# A nanobody against a Synechocystis chemotaxis protein

A glutamate on one helix of this target, a methyl-accepting chemotaxis protein from Synechocystis, is ringed by hydrogen bonds from the starting nanobody's CDR2 loop. Every structure described here is computed, and every gain, loss or tie is likewise an estimate, not a measurement.

Target: MGIAVWSEDLACGYELIDLQHQHLFSLINSLDESLQKPITREELSLLLADLLEYTGFHFRCEEELMWSLDYPHLFEHRTIHEKLTKQVMDLQFRLQHEESTLAVFFDVSSFLADWLRHHIQENDIKMIHFVRRVLKEKQEQGKQVQAIG

Starting nanobody: QVQLVESGGGLVQAGDSLRLACAASGITFIMFAMGWFRQAPGKEREYIARISPGGLNTYYADSVKGRYTISRDNAKNTAYLQMNSLKPEDTANYYCAATGGFRFPLREEAVNYWGQGTQVTVSS

Structure prediction before any mutation:
Amino acid sequence: MGIAVWSEDLACGYELIDLQHQHLFSLINSLDESLQKPITREELSLLLADLLEYTGFHFRCEEELMWSLDYPHLFEHRTIHEKLTKQVMDLQFRLQHEESTLAVFFDVSSFLADWLRHHIQENDIKMIHFVRRVLKEKQEQGKQVQAIG
Amino acid sequence: QVQLVESGGGLVQAGDSLRLACAASGITFIMFAMGWFRQAPGKEREYIARISPGGLNTYYADSVKGRYTISRDNAKNTAYLQMNSLKPEDTANYYCAATGGFRFPLREEAVNYWGQGTQVTVSS
């Protein structure tokens, strides 16, 4: 049983983004499993690097979608993405430069699970509602043209 | 059905270079970290190189650091291992490995899929 549980409440209705969100939950659960066993600093560093890589990819996909359809709150949404990215980068920096116990990092998976759920509920669903409305309007404009022609 | 198929092994002289390839099918390649292990006769299998799913992060064991380069082409579902300045002690069976998710990145038990291996023999 994982700490990041996907539920239909979190589906935004845009297949690509919903699939990426489901994949993020799966990755967070895998990270959590890895953190519950003895793990070396080198292994944890690689896991954080992989996390930054995938979240960067996912955030780029969302931001490109927002940009392509002129989402009015793109800047605010991107700033939220940048904040999380900086938080994970700070953890990566601390792992490389501090002799702290690895226990400081055991909460990372729980933090990410809570952050992701909140981010989807507060931000991604609003963004995707906008995206779906714009795409529906473009489809209706095409039907209107066909009916006049 | 998942398959990892290695190619590029063979017999070479000390100081030579070889490039191994690992062609993957049956998986969503971009979701897997790719790695290379090797096993010399009479020795335990050694994790020697890893590349992250997106290709941005690499790892090398000290025994090959500076001489080997791992890379991937996600459009071709293929990982590569460029081996330069080969030594007789590099003689081994080389195995491609795919590890999904955020599983333990440097551990044999975390590997989901293995190739059959390709032999590299370096004569002095």

Numbering runs sequentially along each chain, not by an antibody scheme. The glutamate is the target's E53. Nearby, target D50 forms a salt bridge with binder R50, and CDR3 covers a patch of target leucines: L27, L31, L47 and L51. Each mutant is built on, and compared with, the working design, meaning the best so far.

## CDR1 and the leucine patch

Is I30D likely to gain or lose affinity for the target? It is predicted to gain, and becomes the working design. Neither isoleucine nor aspartate at this CDR1 position makes steady contact with the target, so the contacts leave the gain unexplained.

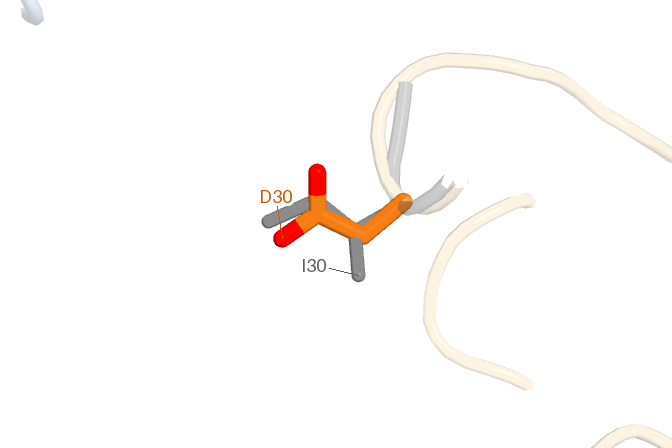
I30D, with no target residue near enough to draw; close-ups show old side chains gray, new ones orange and target residues blue. Each close-up shows one of several predicted models, with close polar atoms joined by dashes; the text goes by what most predictions agree on, which may be fewer bonds.

How does binding shift, if at all, with M31L+G54L+F102L+F104A? Predicted binding shifts upward, and all four substitutions carry forward. Binder F102 rests on only L27 and D50 in the working design, whereas L102 spans the leucine patch and makes backbone hydrogen bonds to target S30 and S34. Binder L54 adds packing against target E53 and F57. Meanwhile, binder L31 lets go of target Y54, and A104 trades packing for a backbone bond to S34. Better hydrophobic fit may explain the gain, but no substitution is isolated.

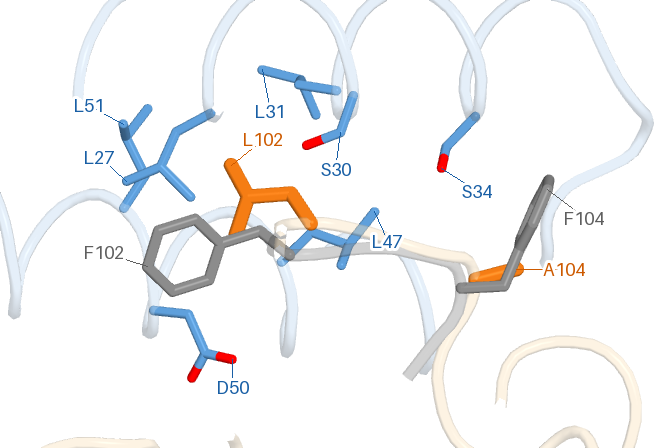
F102L and F104A beside target L27, S30, L31, S34, L47, D50 and L51.

## The borders of the patch

What does P53F do to recognition of the target? Modelled recognition looks essentially the same, so the proline stays. It only grazes target D50 and E53, while phenylalanine lies against L27 and D50 and bonds to E53 through its backbone. Binder Y59 loses touch with target E42, however, and the added contact brings no evident benefit.

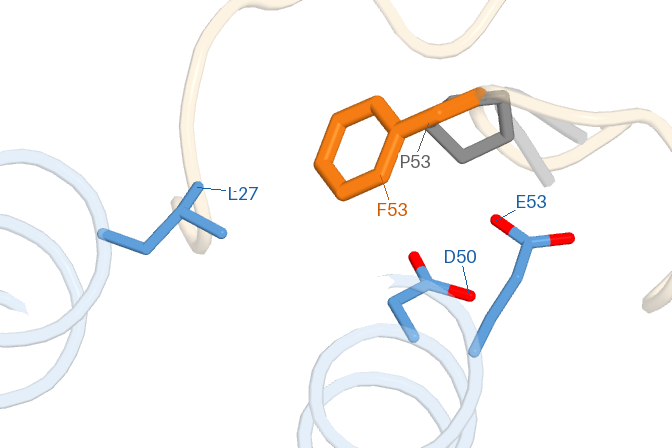
P53F with target L27, D50 and E53.

Would R103A raise or lower affinity? Affinity is expected to fall, and the mutant is set aside. This CDR3 arginine merely brushes target S34 and L47, and alanine even gains a backbone hydrogen bond to S30. The contacts do not account for the loss.

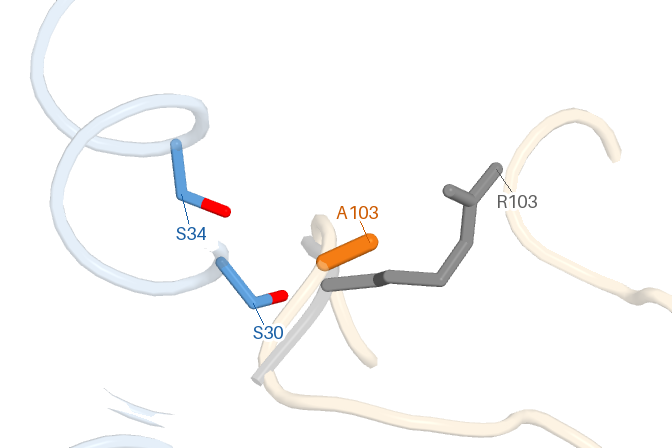
R103A next to target S30 and S34.

Which way does binding move with L54R+L56Y+L102I+P105N? It moves sharply downward in the prediction. In CDR2, R54 and Y56 preserve the contacts with target E53, and Y56 adds a hydrogen bond to target R60. In CDR3, I102 covers less of the patch and loses the bonds to S30 and S34, while N105 gives up proline's packing on E43, L46 and L47. The CDR3 losses seem the likelier cause.

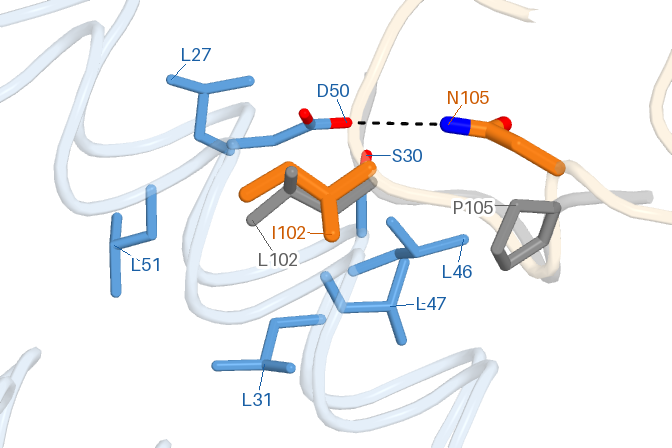
L102I and P105N among target L27, S30, L31, L46, L47, D50 and L51.

How well does L31I+S52K+R103Q recognise the target? Predicted recognition suffers badly, and no reliable binding arrangement emerges. Binder S52 normally hydrogen-bonds to target E53. Lysine offers a complementary charge but may be too long for that spot, though either accompanying substitution could also be responsible.

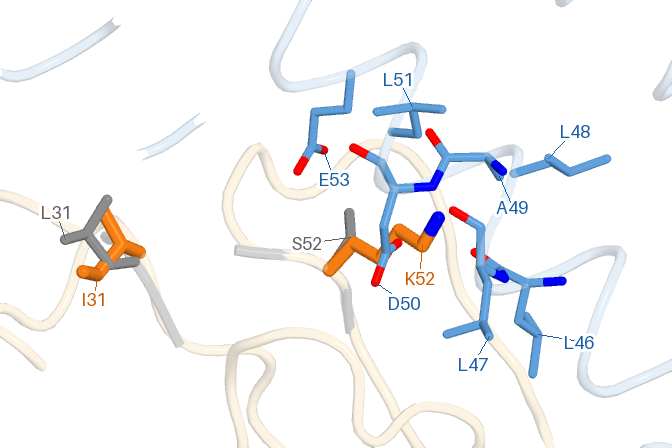
L31I and S52K overlaid on the working design's pose, near target L46, L47, A49, D50 and E53.

Is A33L likely to gain affinity or lose it? It is predicted to lose. The CDR1 alanine has no steady target contact, and leucine only just reaches D50. Binder R50 gains packing on target L46, but binder G55 loses its backbone bond to E53, suggesting that the extra bulk disturbs CDR2.

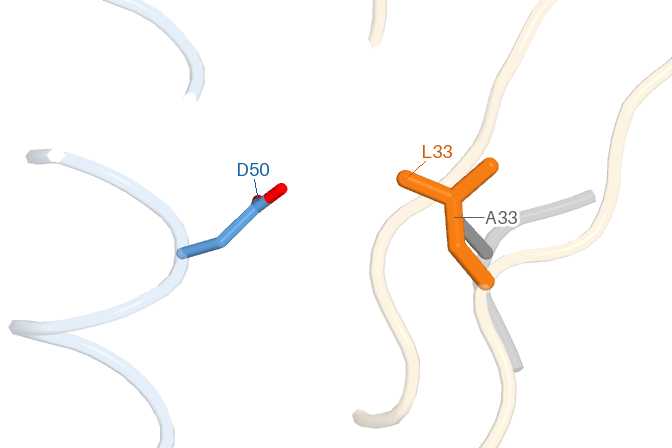
A33L near target D50.

Does binding shift with P53A+R103Y+P105T? No real shift is predicted, and the working design stands. Binder A53, like proline, makes little contact. Y103 settles against target S30 and E33, hydrogen-bonding to the latter, but T105 surrenders most of proline's packing and L102 slips off target L47. Gains and losses may cancel.

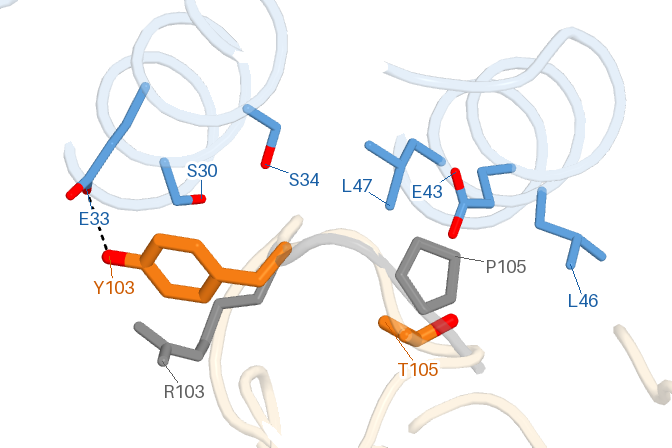
R103Y and P105T with target S30, E33, S34, E43, L46 and L47.

## The charged pair and the CDR3 loop

What is the effect of L31M+R50Y+L102I+P105S on recognition? Computed recognition is far poorer, with no dependable placement on the target. Tyrosine cannot reproduce binder R50's salt bridge to target D50, and the residues covering the leucines at binder positions 102 and 105 change too. Their separate effects are unknown.

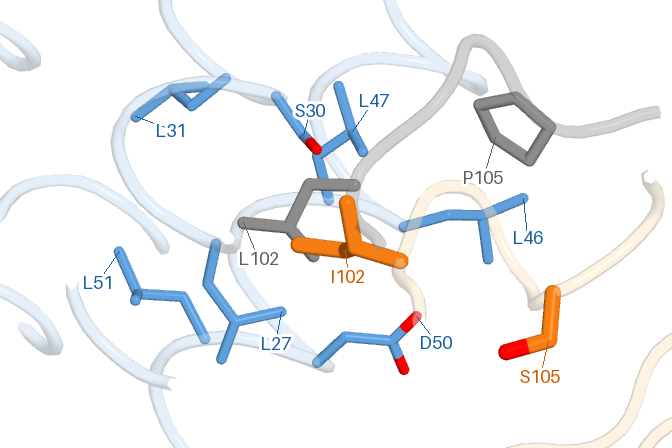
L102I and P105S by target L27, S30, L31, L46, L47, D50 and L51.

Should R50T+L54T+G101S+L102F gain or lose affinity? It is expected to lose a great deal, and its position on the target is uncertain. Short, neutral T50 cannot form the salt bridge, and T54 offers less hydrophobic surface to target F57. Phenylalanine at 102 is compatible with the starting complex, so it seems an unlikely sole cause.

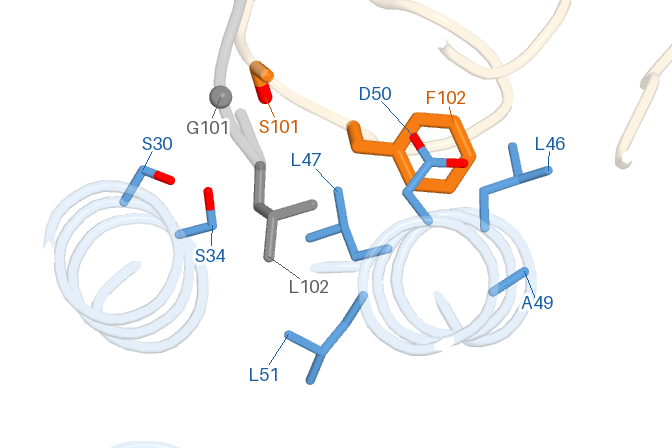
L102F and G101S superimposed on the working design's pose, with target S30, S34, L47, D50 and L51.

How does binding respond to L31Y+A104V+N112D? Modelled binding shifts upward, making this the working design. Binder Y31 rests on target H23 as leucine did, and position 112 stays clear of the target. V104 keeps the backbone bond to S34 and adds packing on S34, I39 and E43, while binder R103 gains a backbone bond to S30. Valine plausibly fills space that alanine leaves open, although it is not tested alone.

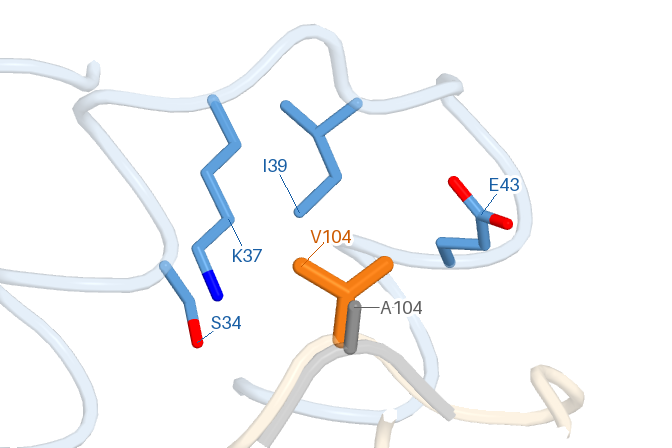
A104V beside target S34, K37, I39 and E43.

How does R50H+P53A+L54E+G55M affect recognition? It suffers greatly in the prediction, which finds no convincing complex. Histidine is a short, mostly neutral stand-in for the arginine facing target D50. Binder E54 would bring negative charge beside target E53, and methionine may restrict the backbone at binder G55. Any of these could contribute.

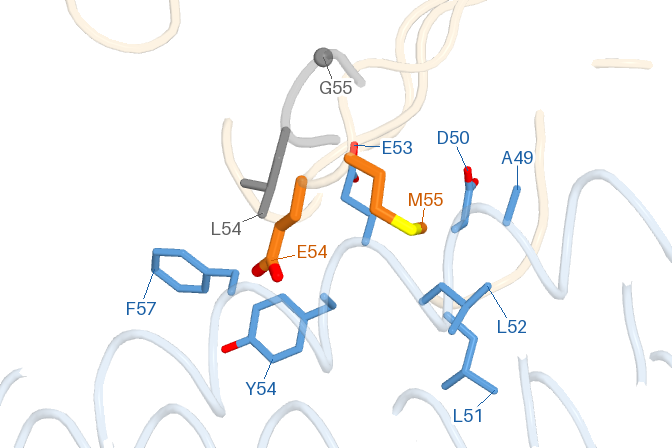
L54E and G55M placed on the working design's pose, near target D50, E53, Y54 and F57.

Does Y31F+L56D+L102F+L106R gain or lose affinity? A large loss is predicted, without a trustworthy bound structure. Binder D56 might repel target E53, and R106 puts a charge where leucine lies against target L46. The substitutions at 31 and 102 cannot be judged separately from these.

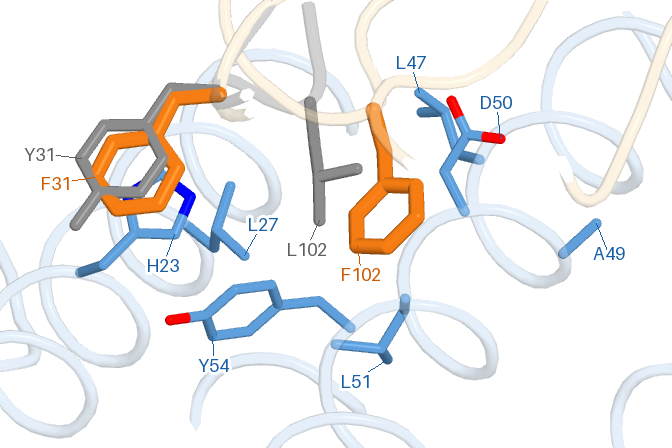
L102F and Y31F laid over the working design's pose, with target H23, L27, L47, D50, L51 and Y54.

Where does binding go with L56F+Y59S+G101Y+L102P? Computed binding drops steeply. Binder F56 keeps its hold on target E53 and Y101 reaches S30, but P102 largely vacates the leucine patch and S59 scarcely reaches E42 and L46. Binder G55 and R103 also lose backbone bonds. Lost packing probably outweighs the new contacts.

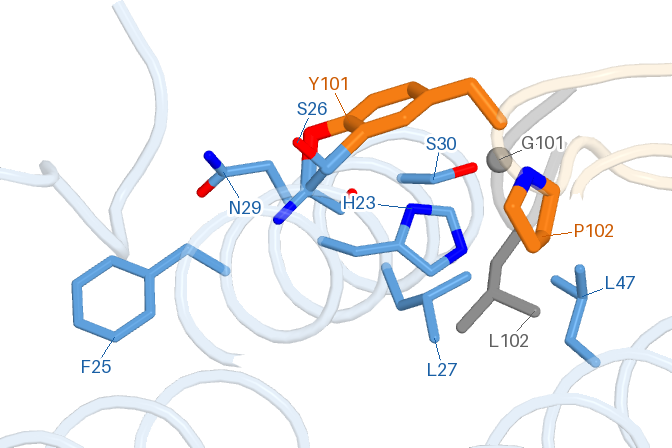
L102P and G101Y near target H23, S26, L27, S30 and L47.

## The rim of the interface

Does R107D alter recognition? Predicted recognition looks much the same, and arginine is retained. Aspartate forfeits the salt bridge to target E43 and the hydrogen bond to P38's backbone, while binder V104 moves from I39 to K37. Those polar bonds may be worth little at the edge, where water competes for them.

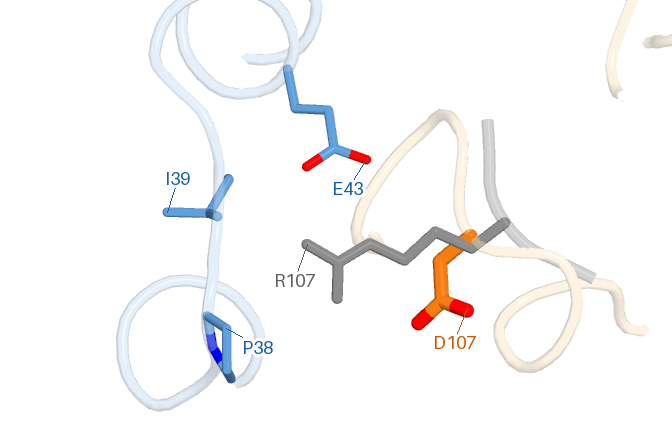
R107D with target P38, I39 and E43.

Is L56G likely to gain or lose affinity? Probably neither: modelled affinity holds, and the leucine stays. Glycine loses the packing against target E53 but keeps the backbone hydrogen bond, suggesting that this position contributes mainly through its main chain.

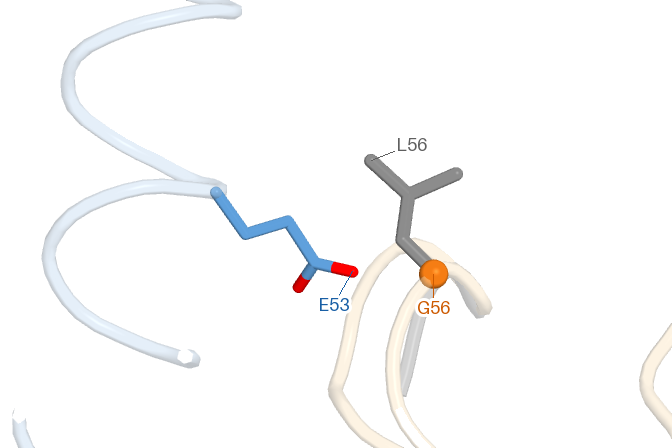
L56G beside target E53.

## The assembled interface

Which design comes out best? It is the one reached with L31Y+A104V+N112D, which differs from the start by I30D+M31Y+G54L+F102L+F104V+N112D. It is predicted to bind far better than the starting nanobody, with a confidently modelled interface.

Final design: QVQLVESGGGLVQAGDSLRLACAASGITFDYFAMGWFRQAPGKEREYIARISPLGLNTYYADSVKGRYTISRDNAKNTAYLQMNSLKPEDTANYYCAATGGLRVPLREEAVDYWGQGTQVTVSS

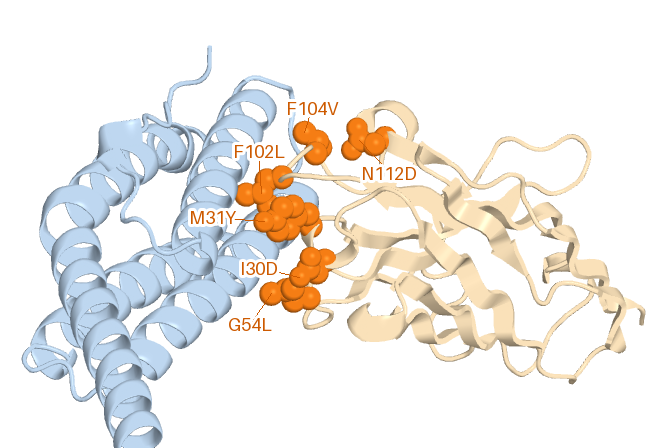
The final complex, target pale blue and binder pale orange, with side chains that differ from the start as orange spheres.

What does this target want from a binder? The predictions favor hydrophobic cover for its leucines, with binder L102 at the center and P105, L106 and Y59 around target L46. They also favor leucine at binder 54 against target F57 and valine at 104 against I39, though both arrive with other substitutions.

On the polar side, they favor small S52 and the CDR2 backbone around target E53, with R50 paired to target D50. Every mutant replacing R50 loses a reliable pose, but each carries other changes. Binder R103 is worth keeping over alanine despite its sparse contact, while positions 53, 56 and 107 allow some freedom.

The predictions argue against bulk at binder 33 and, less directly, against isoleucine or proline at 102 and acidic side chains facing target E53.